# Designing a minibinder against a YceI family protein

A phenylalanine in a loop, flanked by glycine and methionine, was the most distinctive residue at this site on the target, a YceI family protein from Pontibacter. The site also included leucine-rich loop surface and a helical stretch carrying arginine and lysine.

Target sequence: MKPLLVLLLTFSLCWQVSLGQQNMYTGNGQVTFSAGAPLDLIKGTSSEIKGSINPENGKVYFEIPVKSFQFANSLMQERFNDKYMQTDRHPKATFNGELTSFSQNSKEVTAYGTLTIHGVAKRRSIKGTLVKQGNSFVLQSLFVVSTKDHHINSPQLTSGFMAENIHVNLRLHLTPEYNPARMVTLYQKKKP

Starting binder: SELKERIKYLREFIRALQEVLQKKKERIERAGLSTAALRKKIAEAEQFIESNQKKLVRLEREA

Computed backbone of the complex, before any changes:
């Protein structure tokens, strides 16, 4: 057998050794926002948040279908969708960023990136915790969103519904996702 | 008019807040969870609604 063919077969076998490594964690969770009214009178909850992290390059992403937020009162839900968020024009809230502090042993993380809400993109840092649970991660974060920054109108007469500051609480359960193209990349990086 | 729409909006919002608060108070009472801390939060919610009712009265005087 020619030496070149043996070399290619040997390289292919080394390729398979790295199949157990993961570079992407994806999943779903829950997001709740509070507009600052007492007793959570104005609270939206969604179970349709999706997110991902890549521990190798630090990329972090999440998205929320804005219409997926549920309110205790149907008037509040209708006004949120139609009057404040215009969800037909701006269907998703998204974050696209990078972890600026992350290690396999660190609970605390910070992501710097672009938060897009109501079609308005703003750069910001978001802090949270990332806890390993077996082969999964649980990501939790509590952060504040300014309605003014995202051009979300707040009628002065209802000064509690869409207050100037919205408190967001999110939780994501992230599990390994295998990507054959990513596995090739990881093997090459680890093997000098 | 813009003022009439603001009045209608605020009236409907106050009714929605009252409905949510009433449901929460009923749940608290049924569960036997009425503590001093929770009664304070209920009072704060009532004050929040009252502040919006006062805004409504002021706007109605302008109409």
């Amino acid at each position: 057998m020619k030496p070149l063919l043996v070399l290619l077969l040997t390289f292919s076998l080394c390729w398979q050794v790295s199949l157990g490594q993961q570079n992407m964690y994806t999943g779903n969770g829950q997001v709740t926002f509070s507009a600052g009214a007492p007793l959570d009178l104005i609270k939206g909850t969604s179970s349709e948040i999706k997110g991902s992290i890549n521990p190798e390059n630090g990329k972090v992403y999440f998205e929320i279908p804005v219409k997926s937020f549920q309110f205790a009162n149907s008037l509040m839900q209708e006004r949120f969708n139609d009057k404040y968020m215009q969800t037909d024009r701006h269907p998703k809230a998204t974050f696209n960023g990078e972890l600026t502090s992350f290690s396999q042993n660190s609970k605390e993380v910070t992501a710097y990136g672009t938060l897009t809400i109501h079609g308005v993109a703003k750069r910001r840092s978001i802090k949270g915790t990332l806890v390993k649970q077996g082969n999964s991660f649980v990501l939790q974060s509590l952060f504040v969103v300014s309605t003014k920054d995202h051009h979300i109108n707040s009628p002065q007469l209802t000064s509690g519904f869409m207050a100037e500051n919205i408190h967001v609480n999110l939780r994501l359960h992230l599990t390994p996702e295998y990507n054959p193209a990513r596995m090739v990349t990881l093997y090459q990086k680890k093997k000098p | 008019s813009e003022l009439k729409e603001r009045i209608k909006y605020l009236r409907e919002f106050i009714r929605a807040l009252q409905e949510v608060l009433q449901k929460k108070k009923e749940r608290i009472e049924r569960a036997g969870l009425s503590t001093a801390a929770l009664r304070k939060k209920i009072a704060e919610a009532e004050q929040f609604i009252e502040s919006n009712q006062k805004k409504l009265v002021r706007l109605e005087r302008e109409a």

The binder's 63 residues engaged the target through two helices. Every structure and binding effect described here was computed, not measured. Each design added mutations to the parent sequence, meaning the best binder up to that point, and was compared with it.

## Design 1: E5R/N52H

On the binder's first helix, E5 had no stable contact with the target. N52, on the second, only brushed target L157 and S159.

The pair gave a predicted gain and entered the parent sequence. R5 grazed target Q156 and H52 grazed S159 and G160, while binder Y9 lost its hydrogen bond to target Y84. These contacts did not explain the gain.

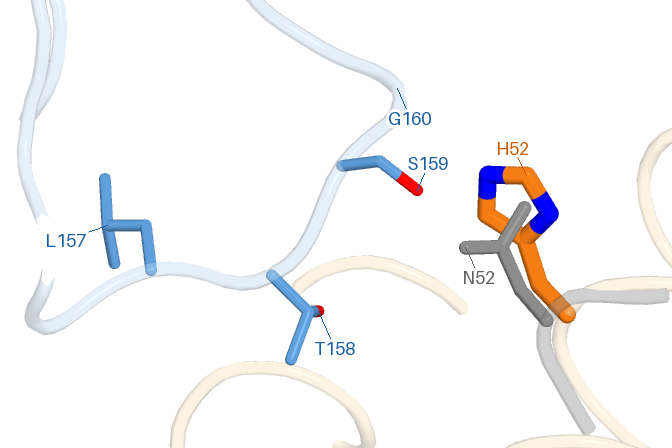
N52H beside target L157, T158, S159 and G160, with the old side chain gray, the new one orange and target residues blue. Throughout, dashed lines are the polar contacts of just the one model drawn; some don't hold up in repeat predictions, and the text doesn't count them.

## Design 2: Y9E/L10I/E19D

All three positions lay on the first helix. Y9 packed against target R79, Q156 and L157 and made a backbone hydrogen bond with R79. L10 skimmed target T158, and E19 hydrogen-bonded to N73.

These mutations were predicted to improve binding and were carried forward. E9 formed a salt bridge with target K83 and packed against R79 and P155. I10 met target P155 and F161, and D19 kept the bond to N73. Binder R6 also reached P155, and I14 reached F161. Charge pairing and nonpolar packing probably helped, although no mutation was tested alone.

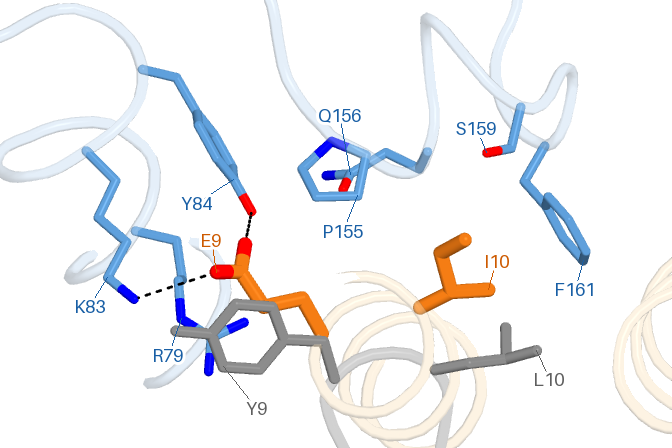
Y9E and L10I with target R79, K83, P155 and F161.

## Design 3: I10L/F13M/H52N

Binder I10 rested on target P155 and F161, and neighboring F13 on I42, Q156, F161 and M162. H52 now packed against target F161 and hydrogen-bonded to its backbone.

The result was a predicted loss. All three positions let go of F161: L10 grazed target Q156 and L157, M13 turned toward M76, Y84, P155 and L157, and N52 hydrogen-bonded to T158. The new polar contacts apparently could not replace the packing around the target's ring.

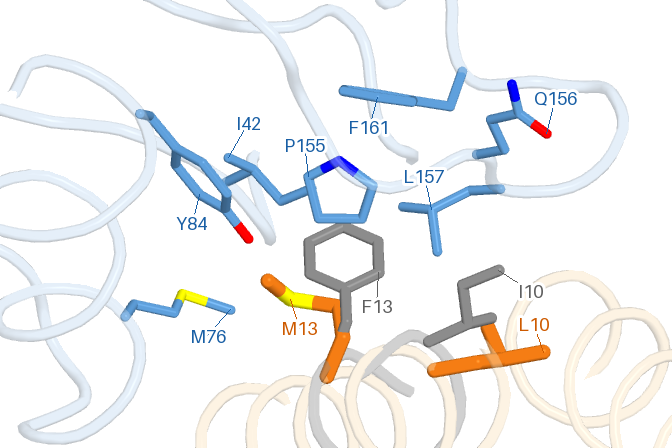
F13M and I10L among target I42, M76, P155, L157 and F161.

## Design 4: E9Q/E44M/F48Y

Binder E9 paired with target K83 and lay against R79 and P155. On the second helix, E44 brushed target P38, and F48 covered A37 and P38.

This combination was predicted to impair binding. M44 packed against P38 and Y48 kept the old contacts, but Q9 touched only target Q156. An uncharged amide cannot form a salt bridge, which may have accounted for the loss.

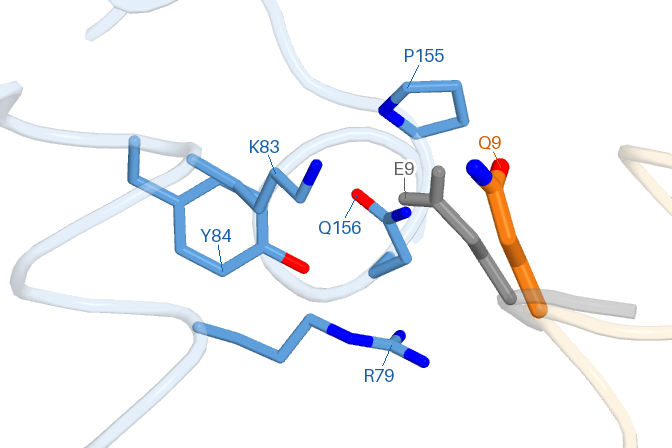
E9Q near target R79, K83, P155 and Q156.

## Design 5: F13M/L21I

Binder F13 sat among target I42, Q156, F161 and M162. Farther along the first helix, L21 leaned on target L41.

A large predicted loss followed, and the binder shifted on the target. M13 touched target I42, M76 and F161, while I21 moved to L39. Flexible methionine may have anchored the helix less well than a rigid ring, though the branching of I21 could also have contributed.

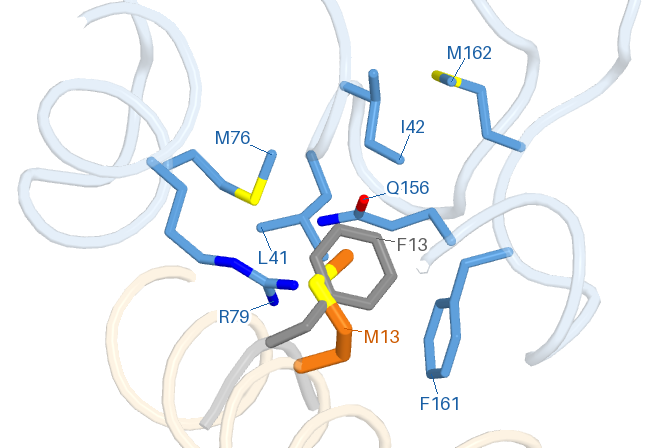
F13M with target I42, M76, Q156, F161 and M162.

## Design 6: I10L/F48Y/H52N

Binder I10 and H52 both contacted target F161, with I10 also touching P155. F48 lay over target A37 and P38.

The mutations brought a predicted loss. Y48 preserved its contacts, but L10 moved to target T158 and N52 merely skimmed S159. As in design 3, restoring the starting residues at 10 and 52 removed their contacts with F161, a plausible shared cause.

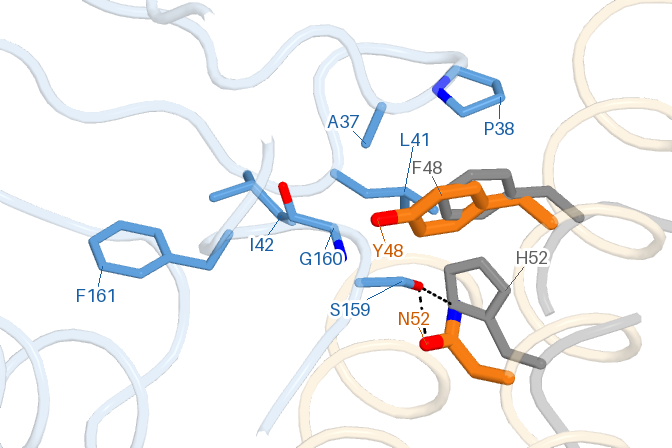
F48Y and H52N near target A37, P38, S159 and F161.

## Design 7: F13G/K41Y/I42M

Binder F13 packed into the patch around target F161. On the binder's second helix, K41 rested against target L39, and I42 only grazed it.

The predicted loss was large, and no reliable binding arrangement emerged, so new contacts could not be assigned. Glycine removes the side chain and destabilizes helices, making F13G the likeliest, though unproven, cause.

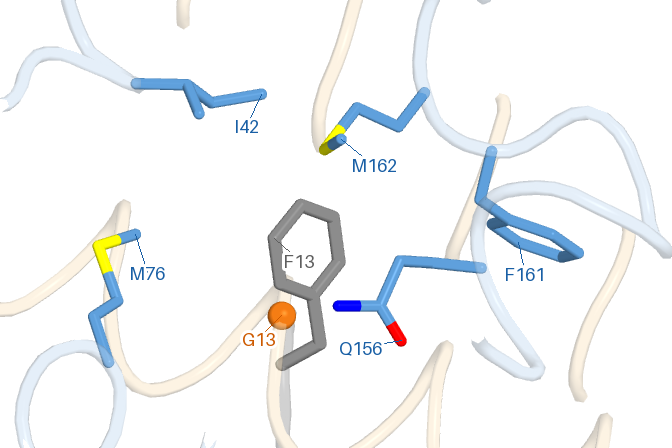
F13G, overlaid on the parent's pose, with target I42, Q156, F161 and M162.

## Design 8: I14A/D19L

On the binder's first helix, I14 touched target F161, and D19 hydrogen-bonded to target N73.

Together the mutations were predicted to impair binding greatly. Neither new residue held a stable contact, and binder I10 lost target P155 and F161. Alanine was probably too short to reach the ring, and leucine's side chain cannot hydrogen-bond.

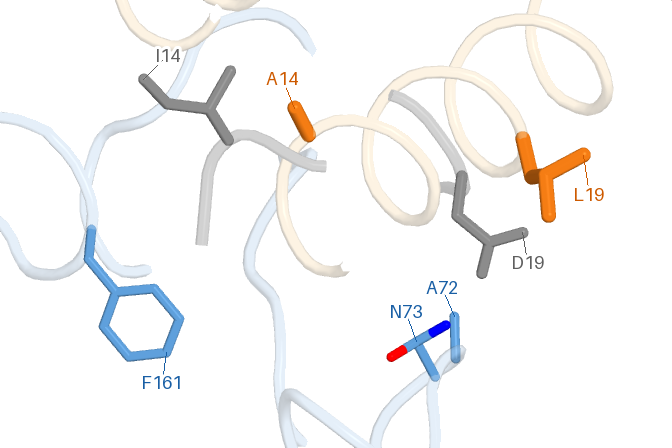
D19L and I14A with target A72, N73 and F161.

## Design 9: L21Y/I42L

Binder L21 packed against target L41, while binder I42 brushed target L39.

Predicted binding was essentially unchanged, and the parent sequence stayed. Y21 settled on L39, which L42 still only brushed. Binder F48 picked up target L41, and F13 lost F161. This edge seemed able to accommodate a large ring, perhaps by trading one nonpolar contact for another.

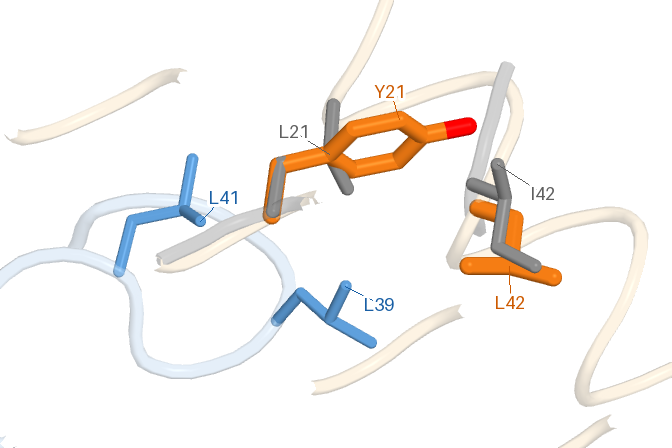
L21Y and I42L beside target L39 and L41.

## Design 10: E9Y/I14V/K55E

Binder E9 formed the salt bridge to target K83. I14 and the second helix's K55 both touched target F161, and K55 also hydrogen-bonded to the backbone of G160.

A predicted loss resulted. Y9 hydrogen-bonded to target R79 and Y84 but gave up K83, while V14 and E55 had no lasting contacts. Losing both the charge pair and packing on F161 probably outweighed the tyrosine's bonds.

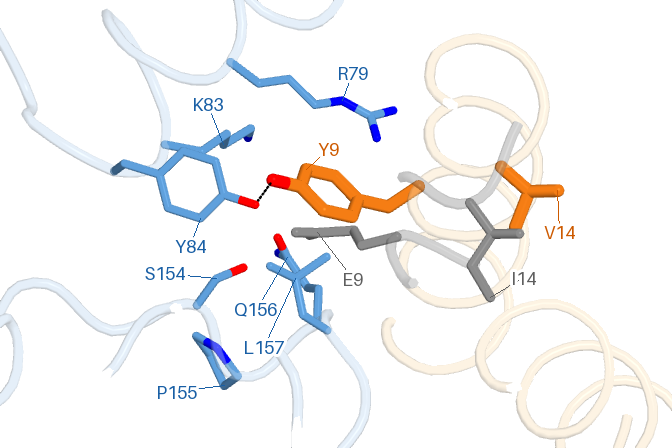
E9Y and I14V with target R79, K83, Y84 and L157.

## Design 11: E9R/K41E/L56N

Binder E9 faced target R79 and K83. On the second helix, K41 lay against target L39, and L56 against F161.

These changes were predicted to impair binding. R9 packed against R79 and made a backbone hydrogen bond with it, but the salt bridge was gone. E41 kept L39, whereas N56 left F161. Arginine likely suited the basic patch poorly, as asparagine did the nonpolar ring.

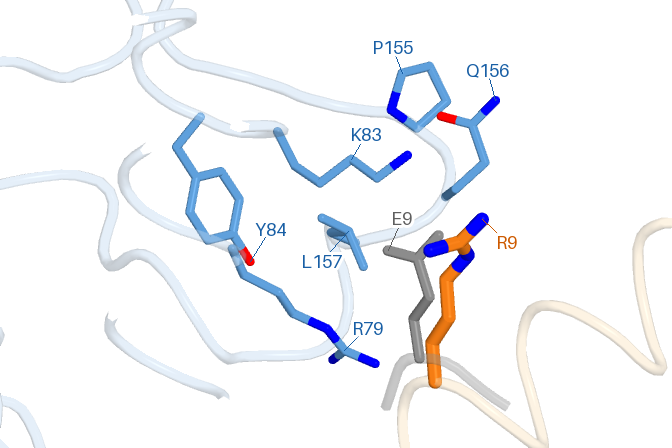
E9R near target R79, K83 and Y84.

## Design 12: E12M/L21V

On the binder's first helix, E12 formed a salt bridge with target R79, and L21 contacted target L41.

The design showed a large predicted loss and a shifted binding position. M12 packed against target L75 and R79, and V21 moved to L39. Binder E9 switched its salt bridge from K83 to R79, suggesting that one acid could not do the work of two. As in design 5, a β-branched residue at 21 may have added to the cost.

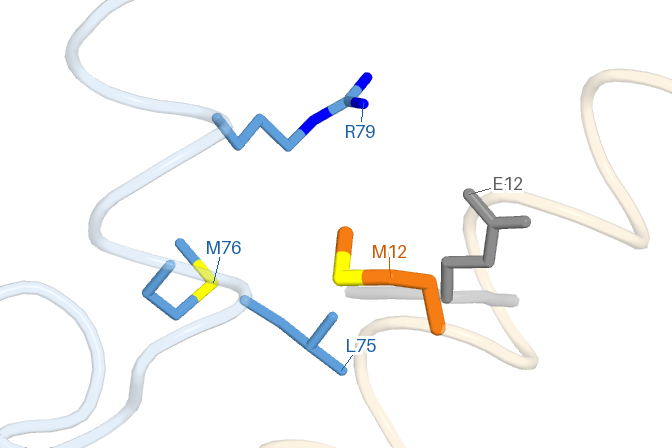
E12M beside target L75, M76 and R79.

## Design 13: E12I/F13L/L56F

Binder E12 paired with target R79. F13 contacted target I42, Q156, F161 and M162, and L56 also touched F161.

Here the mutations were predicted to impair binding severely. I12 lay against target L75 and R79, and binder E9 again paired with R79. L13 retained only Q156 and F161, and F56 found no stable partner. Nonpolar character alone apparently could not replace the acid at 12 or the ring at 13.

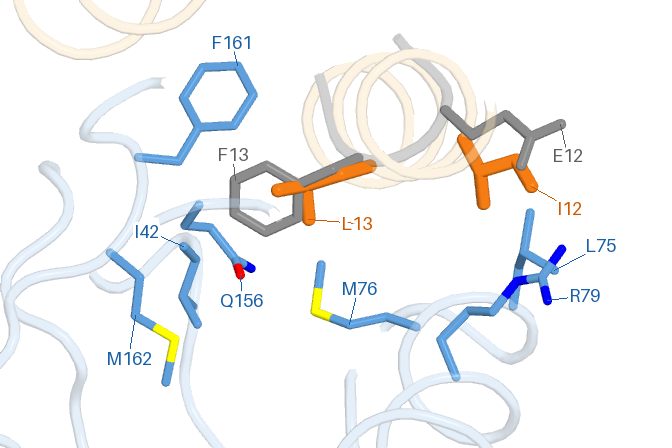
F13L and E12I with target I42, L75, R79 and F161.

## Design 14: A16S/V20A

Midway along the binder's first helix, A16 packed against target N73 and M76, and V20 against L41, A72 and M76.

These small changes produced a large predicted loss. S16 only grazed its former partners, A20 just brushed L41, and binder L17 lost M76. Adding a hydroxyl and shortening the valine probably loosened a snug, mostly nonpolar fit.

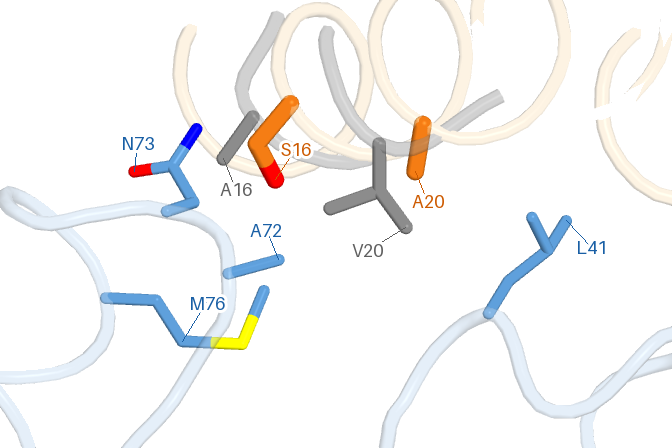
V20A and A16S among target L41, A72, N73 and M76.

## Design 15: I14V/F48L/I49M

Binder I14 reached target F161. On the second helix, F48 covered target A37 and P38, and I49 touched L41.

The outcome was a large predicted loss. V14 again failed to hold F161, while L48 and M49 kept only glancing contacts with the old partners. Aromatic rings stack well on proline, which may explain why phenylalanine and tyrosine both packed against P38 but leucine did not.

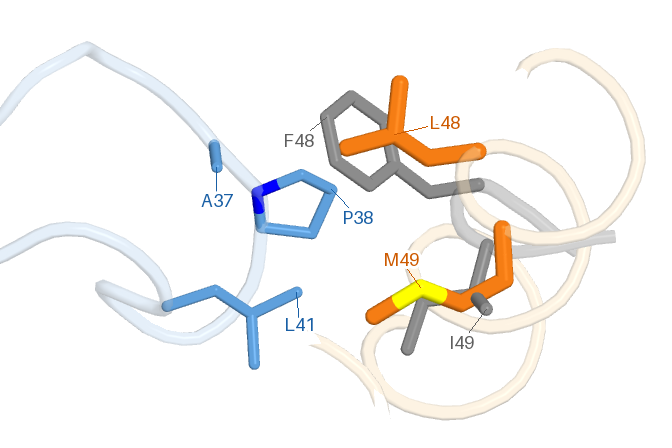
F48L and I49M against target A37, P38 and L41.

## What this target wants from a binder

Design 2 was the best overall. It carried E5R/Y9E/L10I/E19D/N52H and showed a large predicted gain over the start, with a confidently modelled interface.

Final binder: SELKRRIKEIREFIRALQDVLQKKKERIERAGLSTAALRKKIAEAEQFIESHQKKLVRLEREA

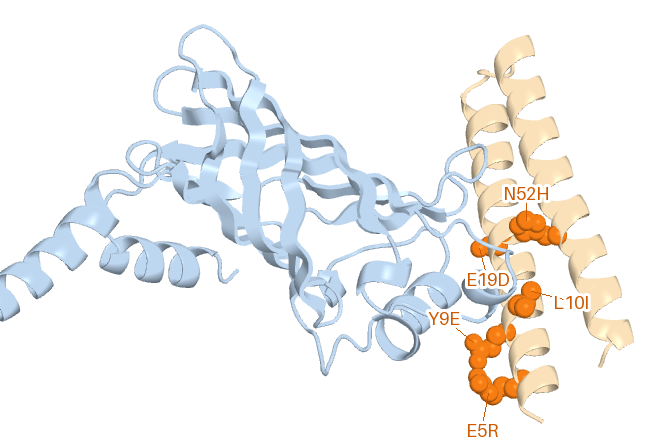
The final complex, with the target pale blue, the binder pale orange and side chains that differ from the start as orange spheres.

Because mutations came in groups, each position's role remained an inference. The predictions favored surrounding target F161 with binder I10, F13, I14, H52, K55 and L56, including an aromatic ring at 13 and hydrogen bonds from 52 and 55 to the target's backbone. They also favored acids at binder positions 9 and 12, facing target K83 and R79, and a hydrogen-bonding side chain at 19 for target N73.

Against target L41 and M76, the preferred surface was close-fitting and nonpolar, built from binder A16, L17, V20, L21 and I49. Binder F48 supplied a ring over target P38. Position 21 tolerated tyrosine alongside I42L, although both designs with a β-branched residue there fared much worse.

The predictions argued against removing either acid, replacing F13, shortening I14 or V20, or putting polar side chains at 16 or 56.